Designing a nanobody against Ribonuclease P protein component 1

A tryptophan at the very end of the chain marks this site on Ribonuclease P protein component 1. Around it lie helices and strands that mix isoleucines with lysines and aspartates.

Target sequence: MNKDKIIEFLRGEFIGEKVEIIDSTNRDLINIKGRIIDETKNMFELETDKGIKKVQKKICKFKFLNEKIIIDGKIINYRPEDRLIKKFKDW

The binder is a 122-residue nanobody with this starting sequence: QVQLVETGGGLVQPGGSLRLSCTASGYTFSKYAMNWVRQAPGKGLEWLSGIEPGDGSGYYVDSVKGRFTISRDNAKNTLYLQMNSLQPDDTAVYFCARSPGGVIMLGGFEYWGQGTQVTVSS

Computed backbone of the complex, before any changes:
């Protein structure tokens, strides 16, 4: 995936994406794997094999499994509609 | 223009250690996630490790966890890979590669160096 496709992905819809939490300040969240089913500015809801889990973006690092990228949740800590028009300077 | 130069490769016996360096120029090094990838003889590229911008965390493919350590010195525009407990299967050309912004890419890099050869043999 090139730079332009990554920026387009980061501006797009995350609902349906498969992620793994590979790091977090809340250690109970580490290794949770699930599908994003809802998003707010601060939170993802993940459908996991153990039920629905609501997680804070800004304290987590997410591996997006299909896209093969790792993203600090702080980078995407915006409402979905605000992310659509976000400019990624110096990328 | 972006330039990445790997050094520190060489011949080492099994169980040995090497530290690879990657010197970056032509961009603000500290703002970008950086990666190490390798290519063994006759094989494709394998992502090994990535490190977040600034003083961020490092991440690893399972096969090198506990043996390899990624680090960066932003004041020197240099990325490092400390490789311990090297085995013949680690023989490869090692490349550093730049990711866009704060995203660690696991492949498909636009900017990478010329590579440094690591050979692990008796």
């Amino acid at each position: 995936m090139n730079k332009d496709k990554i920026i387009e992905f980061l501006r797009g819809e995350f609902i349906g994406e498969k992620v793994e939490i590979i790091d977090s300040t809340n250690r109970d969240l580490i290794n949770i794997k699930g599908r994003i089913i809802d998003e707010t500015k601060n939170m993802f809801e993940l459908e996991t094999d153990k039920g629905i889990k609501k997680v804070q973006k800004k304290i987590c690092k997410f591996k997006f499994l299909n896209e093969k990228i790792i993203i600090d949740g702080k980078i995407i800590n915006y409402r979905p509609e605000d992310r659509l028009i976000k400019k990624f300077k110096d990328w | 223009q972006v330039q990445l130069v790997e050094t520190g490769g060489g011949l080492v016996q099994p169980g040995g250690s090497l530290r690879l360096s990657c010197t970056a120029s032509g961009y603000t090094f500290s703002k970008y996630a950086m990666n190490w990838v390798r290519q063994a003889p006759g094989k494709g590229l394998e992502w090994l490790s990535g490190i977040e911008p600034g003083d961020g965390s490092g991440y690893y493919v399972d096969s090198v966890k506990g043996r390899f350590t990624i680090s960066r010195d932003n004041a020197k525009n240099t990325l490092y890979l400390q490789m311990n407990s090297l085995q013949p299967d680690d023989t490869a050309v090692y490349f550093c590669a730049r990711s866009p912004g704060g995203v660690i890419m696991l492949g498909g890099f636009e900017y990478w160096g010329q590579g440094t050869q690591v050979t692990v043999s008796s």

Numbering runs sequentially along each chain and follows no antibody scheme. Every structure and every change in binding described here is a computational prediction, unconfirmed by measurement. Each step starts from the best design so far and is judged against it, and only substitutions predicted to be beneficial carry forward.

1. Problem: What does P100V, in the binder's CDR3 loop, do? Solution: It is predicted to be strongly beneficial and is kept. Valine preserves proline's packing against target K3 and I6 and also reaches W91, while binder E110 gains contact with target N2. A compact, branched hydrophobic group seems to suit the space between helix and tryptophan.

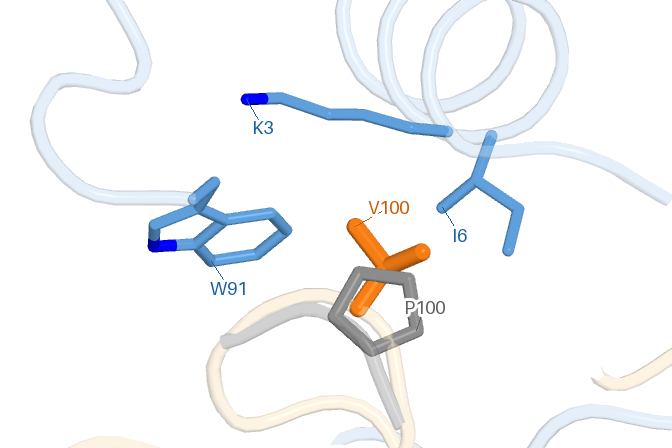
P100V is shown with the old side chain in gray, the new one in orange, and target K3, I6 and W91 in blue. The close-ups each come from a single predicted structure, whose polar contacts are dashed; only those that persist from model to model count as bonds in the text.

2. Problem: How does adding a charge to CDR3 with G107E fare? Solution: It is predicted to be beneficial and joins V100. Glycine has no steady partner, whereas glutamate lies against target K68 and forms a salt bridge, the likely source of the gain. Elsewhere, binder Y59 gains a hydrogen bond to target D23, and binder K31 loses its salt bridge to target D90.

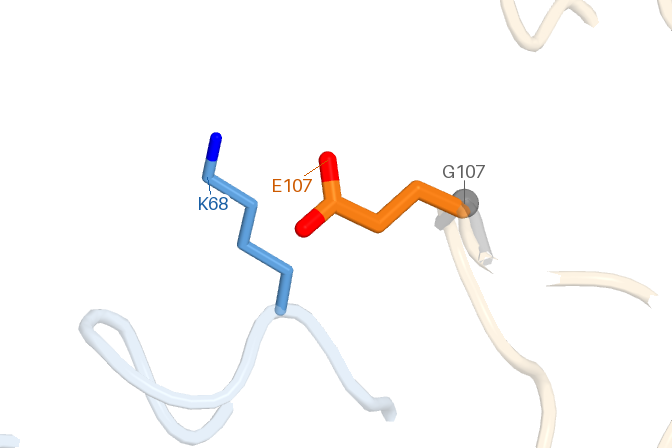
G107E is shown beside target K68.

3. Problem: What follows from pairing Y32I in CDR1 with G101F in CDR3? Solution: The pair is predicted to be strongly deleterious. Phenylalanine reaches target F88, K89 and W91, where glycine only grazes W91. Isoleucine, however, gives up tyrosine's packing on W91 and its hydrogen bond to the target D90 backbone. Either substitution could be responsible.

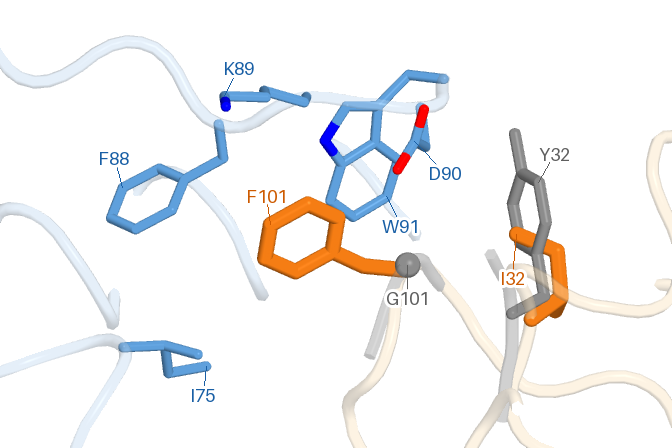
Y32I and G101F appear with target I75, F88, K89, D90 and W91.

4. Problem: What about another CDR3 glutamate, M105E? Solution: This one is predicted to be strongly deleterious. Both side chains rest on target I6, but glutamate brings a charge to that nonpolar surface and probably pays for shedding water. Binder Y59 also loses its hydrogen bond to target D23.

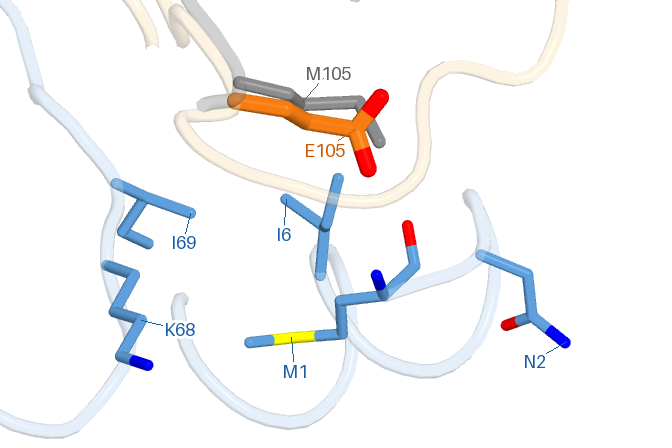
M105E is drawn with target M1, I6, K68 and I69.

5. Problem: How does CDR3 respond to G102K? Solution: The substitution is predicted to be strongly deleterious. Glycine only brushes target I75 and W91, while lysine packs against W91. Yet binder Y32 and Y59 lose their hydrogen bonds to target D90 and D23, suggesting that the long, charged side chain shifts the binder.

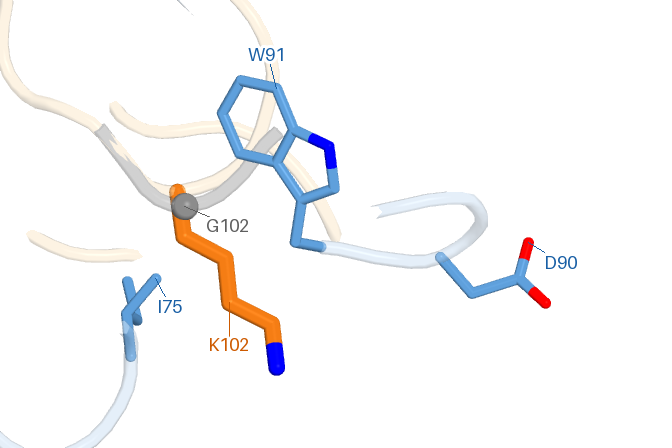
G102K is shown near target I75, D90 and W91.

6. Problem: What does the neighboring G101W do? Solution: It is predicted to be strongly deleterious. Tryptophan replaces glycine's faint contact with packing against target K3, I7 and W91, but the hydrogen bonds to target D90 and D23 disappear. Making room for the ring may disturb the wider interface.

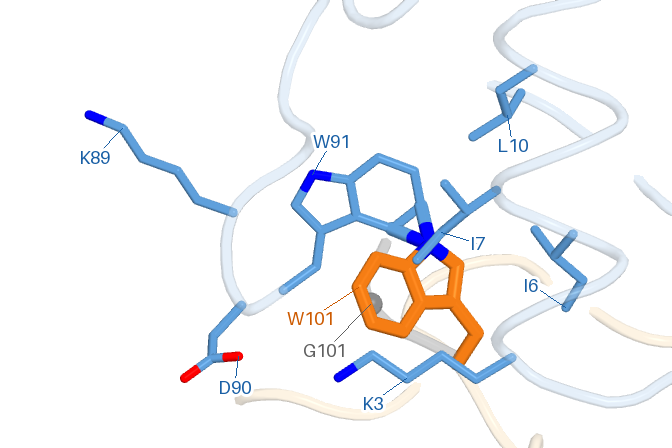
G101W appears among target K3, I6, I7 and W91.

7. Problem: How do two CDR3 aromatics, I104F and E107Y, fare together? Solution: They are predicted to be strongly deleterious. Beforehand, binder I104 packs against target I70 and shares a backbone hydrogen bond with it, while binder E107 pairs with target K68. Tyrosine cannot supply that charge, but the variant cannot be placed reliably, so its contacts are unknown.

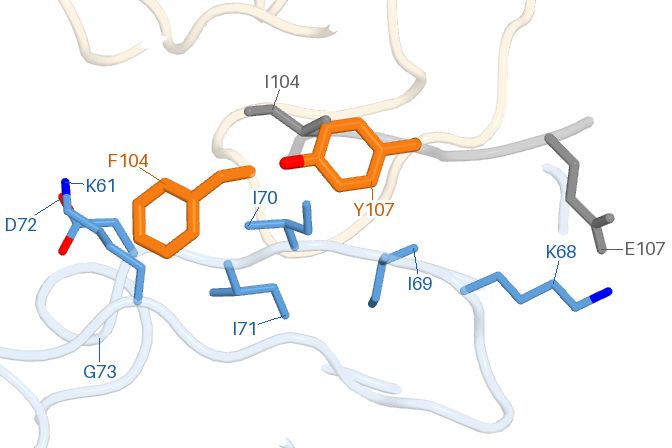
I104F and E107Y are laid onto the earlier design's pose near target K61, K68, I70 and D72.

8. Problem: What happens when CDR3 takes V100Y? Solution: The change is predicted to be strongly deleterious. Tyrosine keeps target K3 and I6 but trades W91 for N2, and binder Y32 loses its hydrogen bond to target D90. The ring is probably too large to sit where valine does.

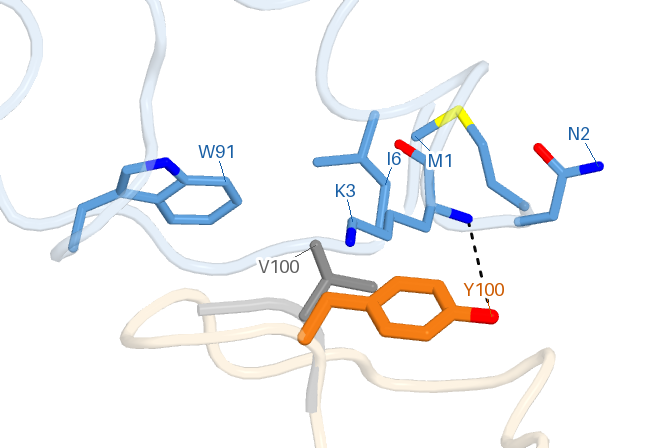
V100Y is shown with target N2, K3, I6 and W91.

9. Problem: How does a shorter acid behave in M105D? Solution: It is predicted to be strongly deleterious. Aspartate retains contact with target I6, adds I69 and hydrogen-bonds to the M1 backbone, while binder Y59 loses its bond to target D23. Together, the two acids suggest that this hydrophobic patch disfavors negative charge.

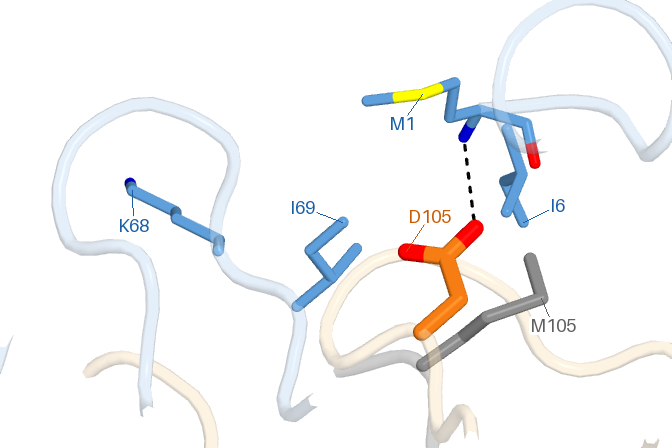
M105D is drawn beside target M1, I6, K68 and I69.

10. Problem: What comes of combining G101V and M105F in CDR3? Solution: The combination is predicted to be strongly deleterious. Glycine's light touch on target W91 and methionine's packing on target I6 give way to an uncertain binding arrangement. Crowding is plausible, but no contacts are available to explain the result or separate the substitutions.

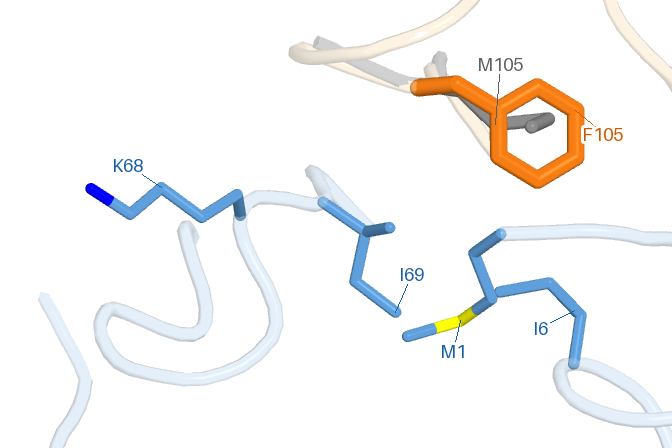
M105F is shown with target M1, I6, K68 and I69.

11. Problem: What does exchanging isomers with I104L do? Solution: The exchange is predicted to be strongly deleterious. Leucine keeps both the packing and the backbone hydrogen bond with target I70, so local contacts do not explain it. The hydrogen bonds to target D90 and D23 vanish and binder framework residue W47 meets target I22 and I70, hinting that the binder tilts.

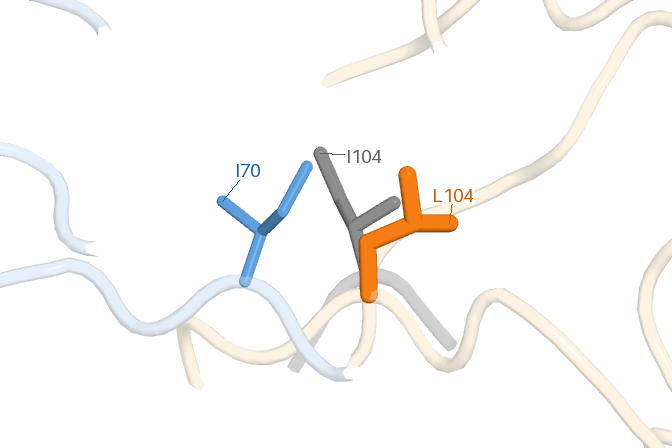
I104L appears next to target I70.

12. Problem: How does the charge reversal E107R fare? Solution: It is predicted to be strongly deleterious, and the model finds no dependable placement. Arginine cannot reproduce glutamate's salt bridge with target K68 and would likely repel that lysine.

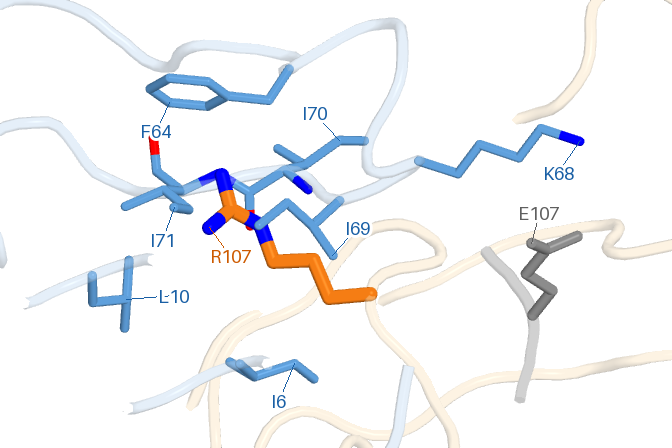
E107R is laid onto the earlier design's pose near target K68, I69 and I70.

13. Problem: What is the effect of G101I in CDR3? Solution: Isoleucine is predicted to be strongly deleterious. It packs against target K3, I6 and W91, well beyond glycine's reach, but binder V103 leaves target I71 and the hydrogen bonds to target D90 and D23 are lost. The loop may depend on glycine's small size or backbone freedom here.

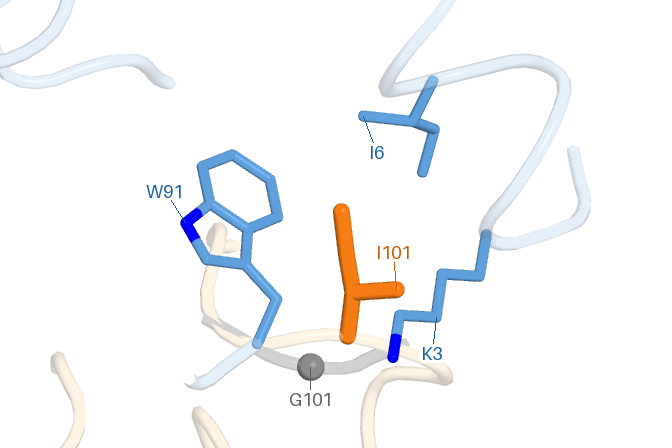
G101I is shown with target K3, I6 and W91, with the old binder laid onto the new pose.

14. Problem: Turning to CDR2, what does Y59R do? Solution: It is predicted to be strongly deleterious. Tyrosine lies against target I22 and D23 and hydrogen-bonds to D23, whereas arginine offers only a salt bridge to D23. Binder Y32 also loses its bond to target D90. Charge pairing apparently cannot replace the ring's packing.

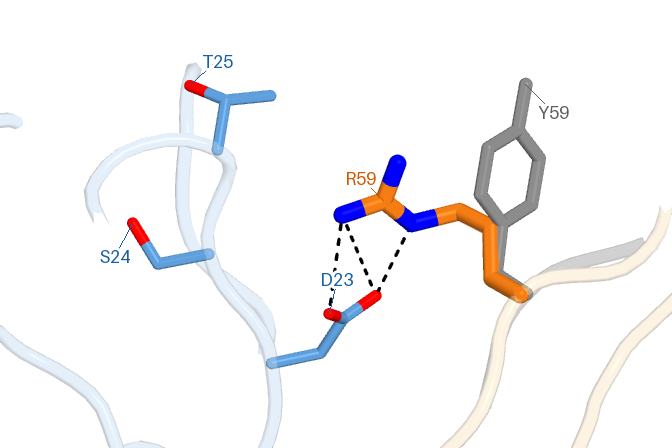
Y59R is shown with target D23, S24 and T25, with the old binder laid onto the new pose.

15. Problem: How does I104Y fare on its own? Solution: It is predicted to be strongly deleterious. Isoleucine sits against target I70, but the tyrosine variant has no trustworthy pose to inspect. Taken with leucine's result, this suggests that isoleucine's particular shape matters.

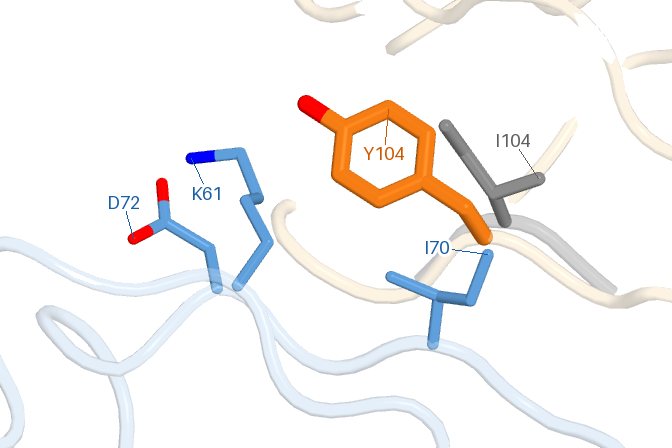
I104Y is drawn with target K61, I70 and D72.

16. Problem: What follows from E52F in CDR2 together with G102P in CDR3? Solution: The pair is predicted to be beneficial, and both are kept. Glutamate forms a salt bridge with target K61 but sits near the like-charged D72; phenylalanine instead packs across K61, I70, I71 and D72. Binder D55 takes over both the salt bridge and the proximity to D72. Proline settles against target I75 and W91, which glycine only skims, and may stiffen the loop. Neither substitution can be credited alone.

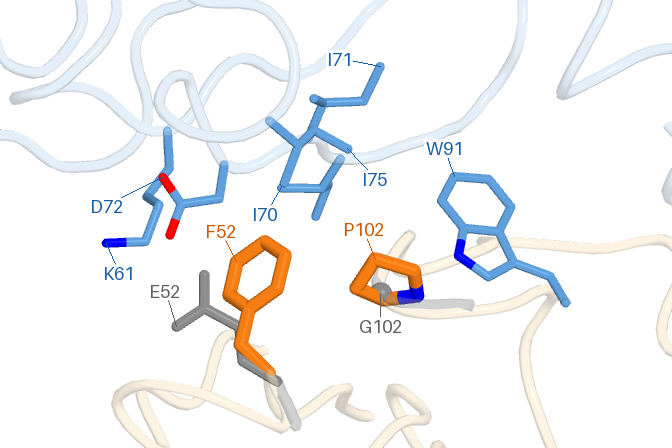
E52F and G102P appear with target K61, I70, I71, D72, I75 and W91.

17. Problem: What does P102I do in that setting? Solution: It is predicted to be deleterious, so proline stays. Both residues touch target I75 and W91, leaving the difference unexplained by contacts. Proline's constraint on the backbone may be what counts.

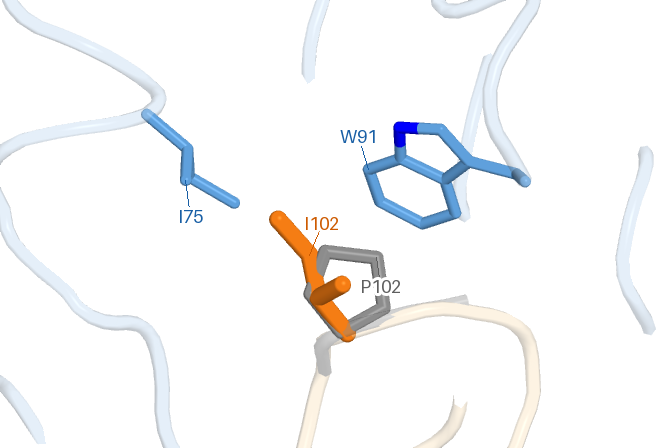
P102I is shown beside target I75 and W91.

The best design overall carries E52F, P100V, G102P and G107E. Together these are predicted to be strongly beneficial relative to the start, and the interface is modelled with confidence.

Final sequence: QVQLVETGGGLVQPGGSLRLSCTASGYTFSKYAMNWVRQAPGKGLEWLSGIFPGDGSGYYVDSVKGRFTISRDNAKNTLYLQMNSLQPDDTAVYFCARSVGPVIMLEGFEYWGQGTQVTVSS

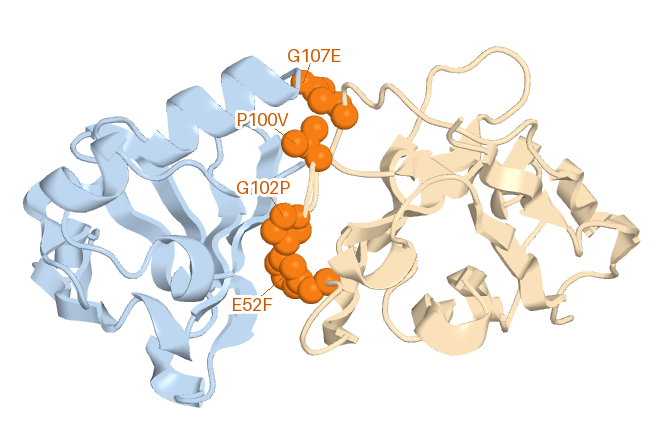
The whole final complex is shown with the target in pale blue, the binder in pale orange, and the side chains that differ from the start as orange spheres.

For this target, the predictions favor a closely fitted, mostly hydrophobic CDR3. Compact V100, P102 and V103 gather around target W91, and uncharged M105 covers target I6. Binder I104 and L106 form backbone hydrogen bonds with target I70 and K68, with isoleucine preferred at 104, and an acid at 107 pairs with K68. In CDR2, they favor tyrosine at 59 against target I22 and D23, and phenylalanine at 52, at least alongside proline at 102.

They also favor leaving glycine at binder position 101 and avoiding a large ring at 100 or 104, lysine at 102, acids at 105 and arginine at 59 or 107. Extra local packing tends to be a poor trade when established hydrogen bonds elsewhere are lost with it.